# Stepwise mutation of a nanobody against a transglycosylase SLT domain protein

The target is a transglycosylase SLT domain-containing protein from Ectothiorhodospiraceae, possibly a single domain of it: MRAALAAGLALTLATQAVAGVPEGYHRVAQAEGVPADVLYALAAAESGARLSTGAARPWPWTLNVGGRPERYRTYREALDALERHLAAGKRNIDIGLMQVNWRWHEARLQDPARALDPYRNLRIGAAILREQYERSGHWLEASGLYHAPSNTTNAARHRARVQHHLEALP

The starting nanobody is: QVQLVESGGGLVQPGRSLRLSCAASGYIKGTDEFAWYRQAPGKQRELVASIESDDKTPYADSVKGRFTISRDNGKNTVYLQMNSLKPEDTAVYYCNVWTDMYWGQGTQVTVSS

The site combines a target loop carrying W59, P60 and W61, a stretch from R73 to R76, and a mostly helical patch around G24, P118 and Y119. The binder meets it with all three CDR loops and several framework residues. Numbering is sequential along each chain and follows no antibody scheme. All structures and binding effects here are computed, not measured, and may be mistaken.

## Step 1: E to K at position 33, Y to F at position 102

This pair is predicted to weaken binding greatly, and no reliable complex emerges. Binder E33, in CDR1, originally lies against target W61 and T74 and hydrogen bonds to W61 and the Y75 backbone. Lysine cannot accept such bonds, which may matter more than the hydroxyl lost from CDR3 residue 102, beside target P22. The starting nanobody remains the working design.

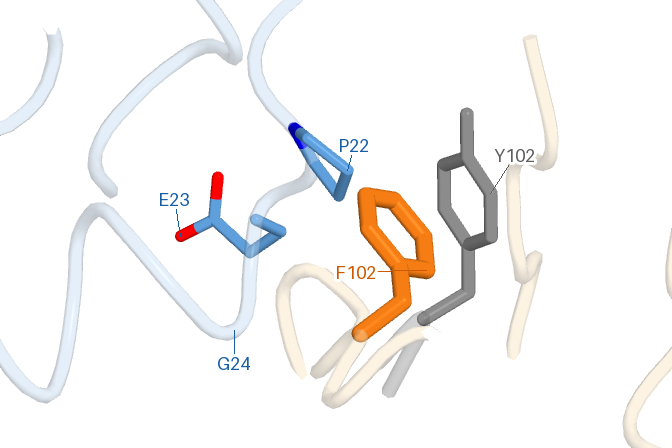
Y to F at position 102 with target P22, E23 and G24; in the close-ups, old side chains are gray, new ones orange and target residues blue. Here and below, any dashes link polar atoms that lie close in one sampled model; the text goes by what most predictions agree on, which may be fewer bonds.

## Step 2: E to D at position 33, T to N at position 99

Predicted affinity falls sharply, and the binder's placement is uncertain. Aspartate keeps the charge but may be too short for the hydrogen bonds of E33. In CDR3, asparagine puts a polar amide where T99 rests on the nonpolar surface of target W59, P60 and W61. Neither mutation is kept.

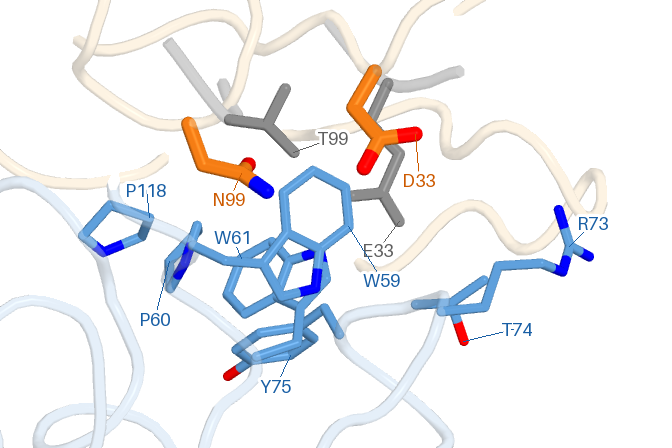
T to N at position 99 and E to D at position 33, overlaid on the earlier pose, with target W59–W61 and R73–Y75.

## Step 3: T to I at position 99, M to L at position 101

These CDR3 mutations are predicted to be advantageous, and the variant becomes the working design. Binder I99 keeps target W59 and P60 and trades W61 for R57. L101 retains target G24, P118 and Y119 and reaches L122, but loses Y25 and a backbone hydrogen bond to G24. Binder D54 also gains a salt bridge with target R73. Better burial of nonpolar surface is a plausible cause, though the two contributions cannot be separated.

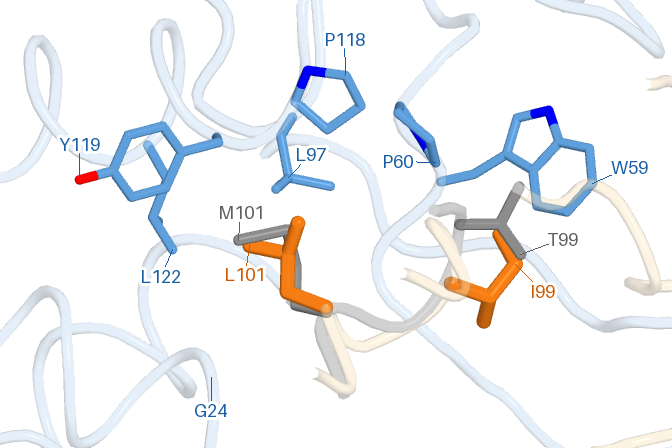
M to L at position 101 and T to I at position 99, with target G24, W59, P60, P118, Y119 and L122.

## Step 4: S to G at position 53, L to P at position 101

The variant is expected to be a much weaker binder and has no dependable modelled position. Glycine removes the CDR2 hydroxyl of S53, a residue that hydrogen bonds to target R73. Proline constrains the CDR3 backbone and probably cannot fill the space leucine occupies between target G24 and L122. Both are discarded.

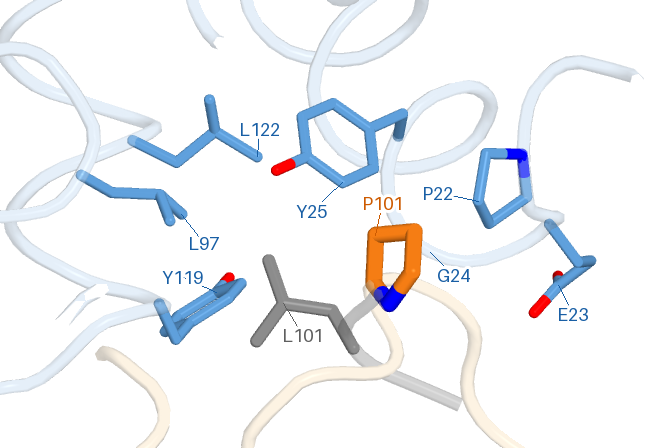
L to P at position 101, overlaid on the earlier pose, with target P22–Y25, Y119 and L122.

## Step 5: I to F at position 99, L to I at position 101

Together these are predicted to be very damaging, leaving the complex unresolved. Both side chains stay hydrophobic, so shape is the likelier problem: a phenyl ring may crowd target W59 and P60, and isoleucine branches nearer the backbone than leucine, next to target G24. The working design is unchanged.

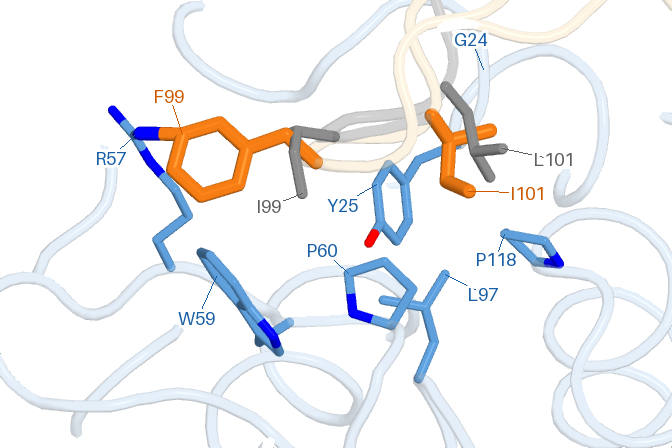
L to I at position 101 and I to F at position 99, with target G24, Y25, R57, W59, P60 and P118.

## Step 6: W to Y at position 98, L to S at position 101

Predicted affinity drops steeply, with no trustworthy arrangement to inspect. Binder W98, in CDR3, sits among target W61, Y75 and P118, where tyrosine would offer a smaller ring and a hydroxyl. Serine presumably gives up most of the nonpolar contact that L101 makes. Neither is retained.

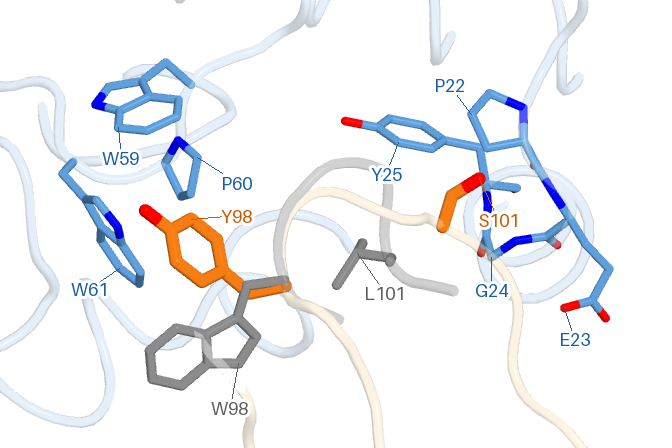
L to S at position 101 and W to Y at position 98, overlaid on the earlier pose, with target P22–Y25 and W59–W61.

## Step 7: E to V at position 33, E to V at position 52

The two valines are predicted to be highly harmful, and the binder finds no convincing position. Binder E52, in CDR2, touches target T74 and hydrogen bonds to the R76 backbone, while E33 bonds to target W61 and the Y75 backbone. Valine can replace none of these bonds, which may leave target donors unpaired. The glutamates stay.

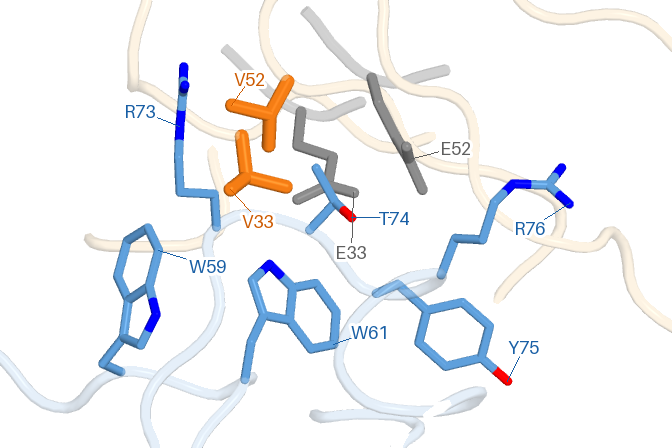
E to V at positions 33 and 52, with target W59, W61 and R73–R76.

## Step 8: E to D at position 52, P to I at position 58

This CDR2 pair is predicted to strengthen binding and enters the working design. Binder D52 still touches target T74 but loses the bond to the R76 backbone. I58 keeps proline's contact with target Y75 and adds R76, which binder K56 no longer touches. The added hydrophobic surface may outweigh the lost bond, although neither mutation is tried alone.

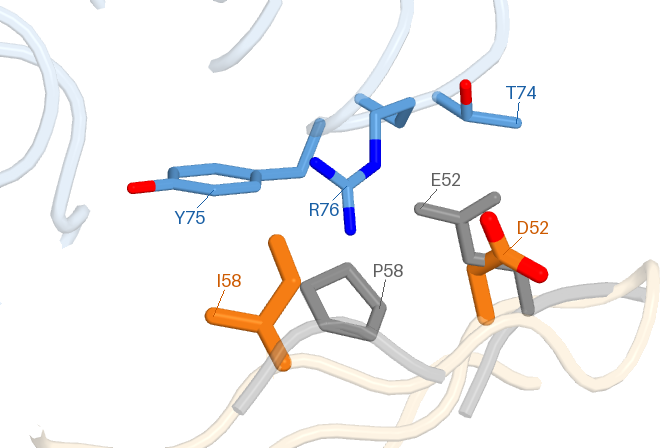
E to D at position 52 and P to I at position 58, with target T74, Y75 and R76.

## Step 9: E to Y at position 33, L to N at position 101

The result is expected to be a far weaker binder, and it docks differently. Binder Y33 contacts target W61, Y75 and P118 and hydrogen bonds to D117. N101 only grazes target E23 and G24, whereas L101 in the working design fills the nonpolar patch and again has the backbone bond to G24. The new tyrosine contacts apparently do not compensate, and both mutations are dropped.

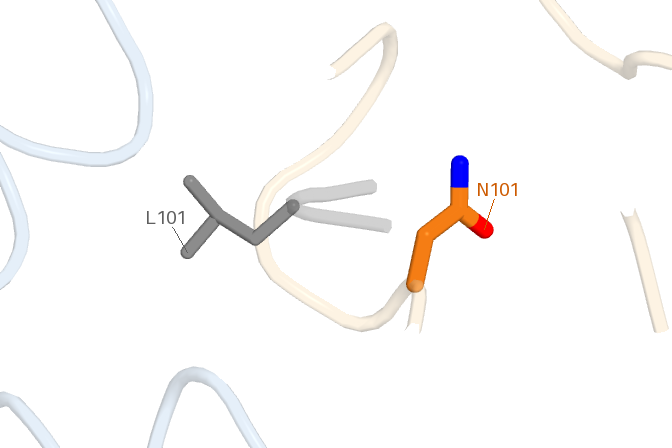
L to N at position 101, with the old binder overlaid on the new pose and no target residue near enough to draw.

## Step 10: I to Y at position 28, D to F at position 100

Predicted affinity falls substantially. Binder I28, in CDR1, only brushes target L51 and R57, and Y28 makes no lasting contact. In CDR3, F100 lies against those two residues but cannot form the salt bridge that D100 makes with R57. Losing that charge pair is the likelier cause. The variant is set aside.

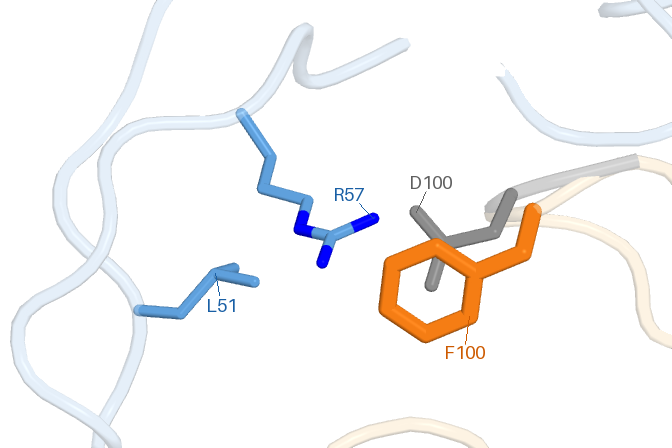
D to F at position 100, with target L51 and R57.

## Step 11: I to R at position 58, L to S at position 101

These mutations are predicted to weaken binding severely, and no well-defined complex results. Arginine at binder position 58 would bring a positive charge beside target R76. Serine at 101 recurs from step 6 with a different partner and the same outcome, suggesting that it serves the nonpolar patch poorly. Neither is carried forward.

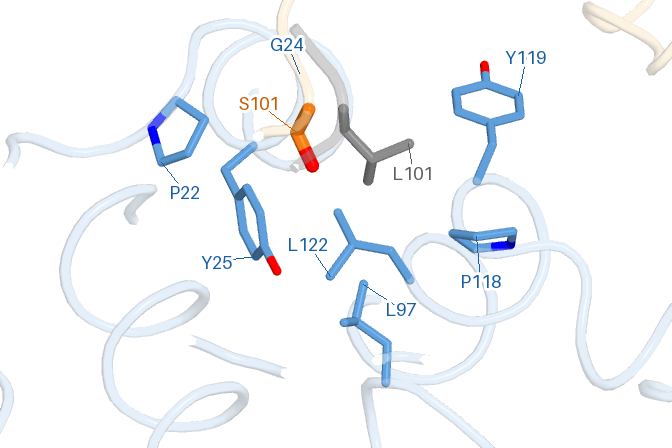
L to S at position 101, overlaid on the earlier pose, with target G24, Y25, P118, Y119 and L122.

## Step 12: W to M at position 98, L to D at position 101

The combination is predicted to be very harmful, and its binding geometry is undetermined. Methionine is smaller than tryptophan but remains nonpolar beside target W61, Y75 and P118. Aspartate would bury a charge against target P118, Y119 and L122, probably the larger cost. The working design stands.

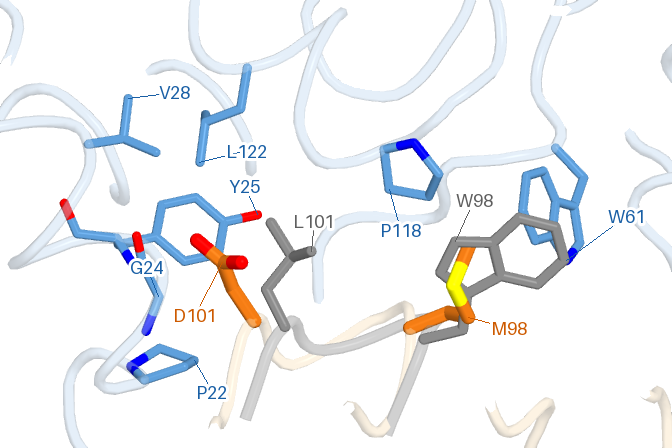
L to D at position 101 and W to M at position 98, overlaid on the earlier pose, with target G24, W61, P118 and L122.

## Step 13: E to Q at position 33, I to W at position 99

Predicted affinity falls, though less steeply than in step 12. Binder Q33 keeps the hydrogen bond to target W61 and adds one to the R73 backbone, but no longer rests against W61. W99 covers target W59, P60 and W61, as I99 now does, and also reaches L51 and R57. These contacts do not readily explain the decline, and the pair is not kept.

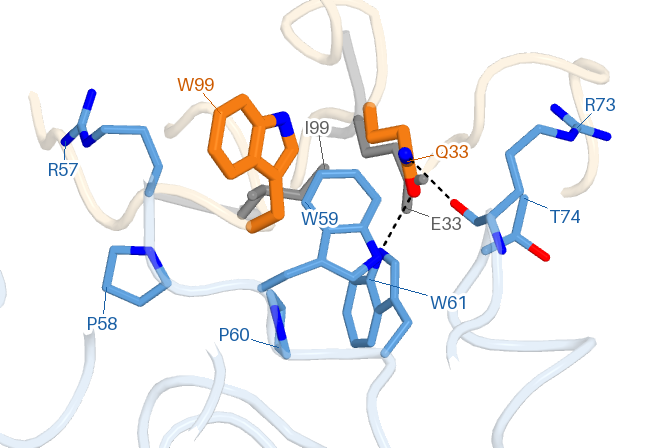
I to W at position 99 and E to Q at position 33, with target R57–W61, R73 and T74.

## Step 14: I to L at position 99, L to I at position 101

Swapping these isomers is predicted to be highly damaging, and the binder shifts. L99 leaves the target's W59 loop for G24, P118, Y119 and L122, the patch L101 occupied. I101 moves to target P60 and P118 and loses the backbone bond to G24. Branching may therefore help set how CDR3 lines up with the target. The swap is rejected.

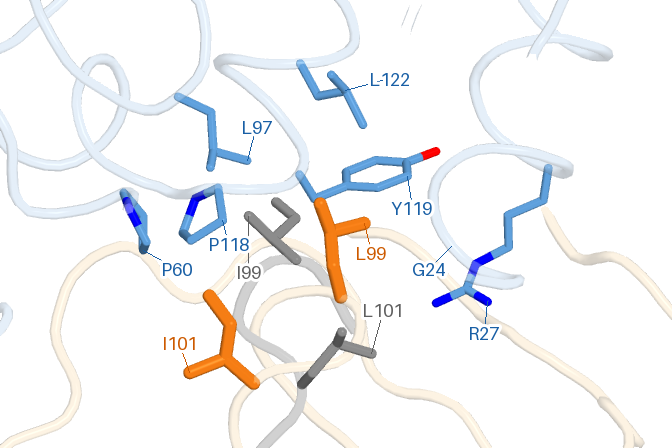
I to L at position 99 and L to I at position 101, with the old binder overlaid on the new pose and target G24, P60, P118, Y119 and L122.

## Step 15: T to D at position 31, W to M at position 98

This variant is expected to be a stronger binder and becomes the working design. Binder T31, in CDR1, only skims target L51 and W59, and D31 has no persistent contact. M98 keeps all three of tryptophan's target neighbours, W61, Y75 and P118. Binder Q44, S50 and I58 gain contacts with target R123, Y75 and L79, respectively. Flexible methionine may let the surfaces settle closer, though D31 could contribute indirectly. The result also points to D101 as the main liability in step 12.

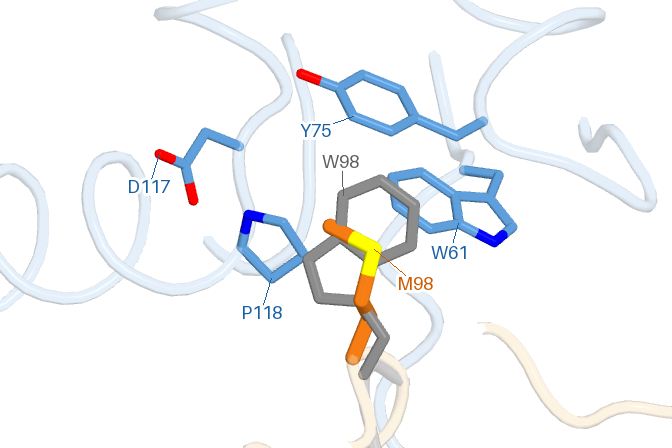
W to M at position 98, with target W61, Y75, D117 and P118.

## Step 16: E to W at position 33, S to I at position 50

The pair is predicted to weaken binding markedly. Binder W33 lies against target W59 and R73, giving up glutamate's hydrogen bonds to W61 and the Y75 backbone. I50, in CDR2, touches target Y75 as serine did. Binder I58, M98 and I99 lose target L79, Y75 and W61, respectively, so the added bulk may prop the interface open. Neither mutation is adopted.

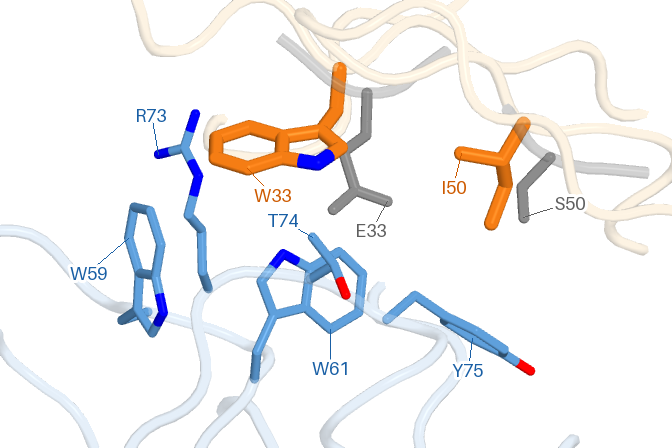
E to W at position 33 and S to I at position 50, with target W59, W61 and R73–Y75.

## Step 17: I to V at position 58, I to N at position 99

Predicted affinity falls heavily. The shorter binder V58 keeps target Y75 and R76 but misses L79, and polar N99 makes only glancing contact with the W59 loop. Binder Q44 also loses its hydrogen bond to target R123. Reduced nonpolar contact at both positions is a plausible cause, and both isoleucines stay.

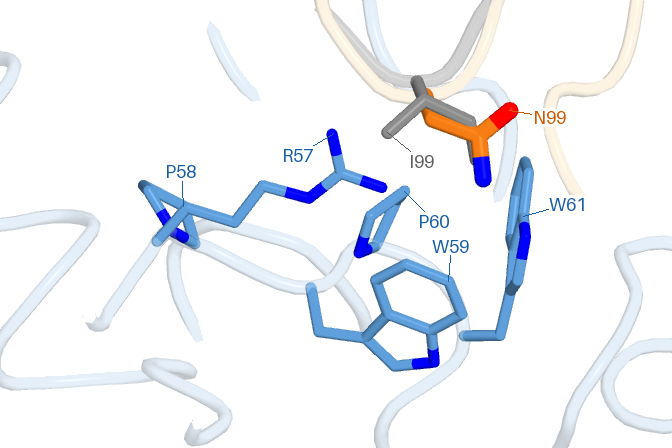
I to N at position 99, with target R57–W61.

## The final design

The best design is that of step 15, which includes the mutations from steps 3 and 8. It has a confidently modelled interface and is expected to be a much stronger binder than the starting nanobody.

Its sequence is: QVQLVESGGGLVQPGRSLRLSCAASGYIKGDDEFAWYRQAPGKQRELVASIDSDDKTIYADSVKGRFTISRDNGKNTVYLQMNSLKPEDTAVYYCNVMIDLYWGQGTQVTVSS

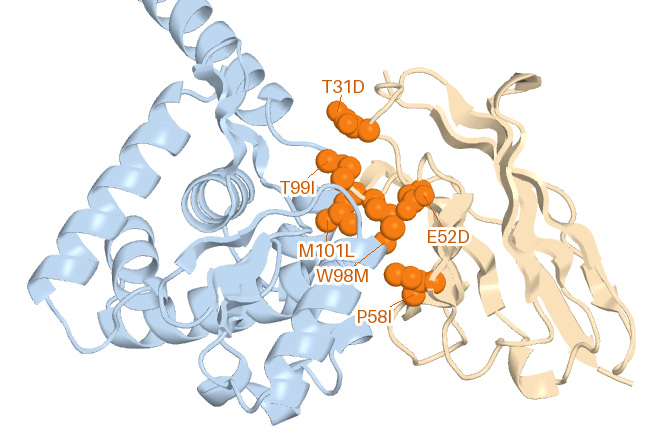
The whole final complex, with the target pale blue, the binder pale orange and side chains that differ from the start as orange spheres.

## What this target wants from a binder

The predictions favor closely fitted hydrophobic side chains at four binder positions: M98 among target W61, Y75 and P118; I99 on W59, P60 and W61; L101 against G24, P118, Y119 and L122; and I58 along Y75, R76 and L79.

They also favor keeping the polar contacts around this core. Binder E33 hydrogen bonds to target W61 and the Y75 backbone, and binder D54 and D100 form salt bridges with target R73 and R57. Binder S53 bonds to target R73, while framework Y37 and Q44 bond to target D117 and R123.

Because every step changes two residues, single-position preferences remain inferences. On that basis, the predictions argue against replacing E33 or D100, against polar residues, proline or isoleucine at 101, and against asparagine, leucine or aromatic rings at 99. Shape and charge pairing appear to count for more than added bulk.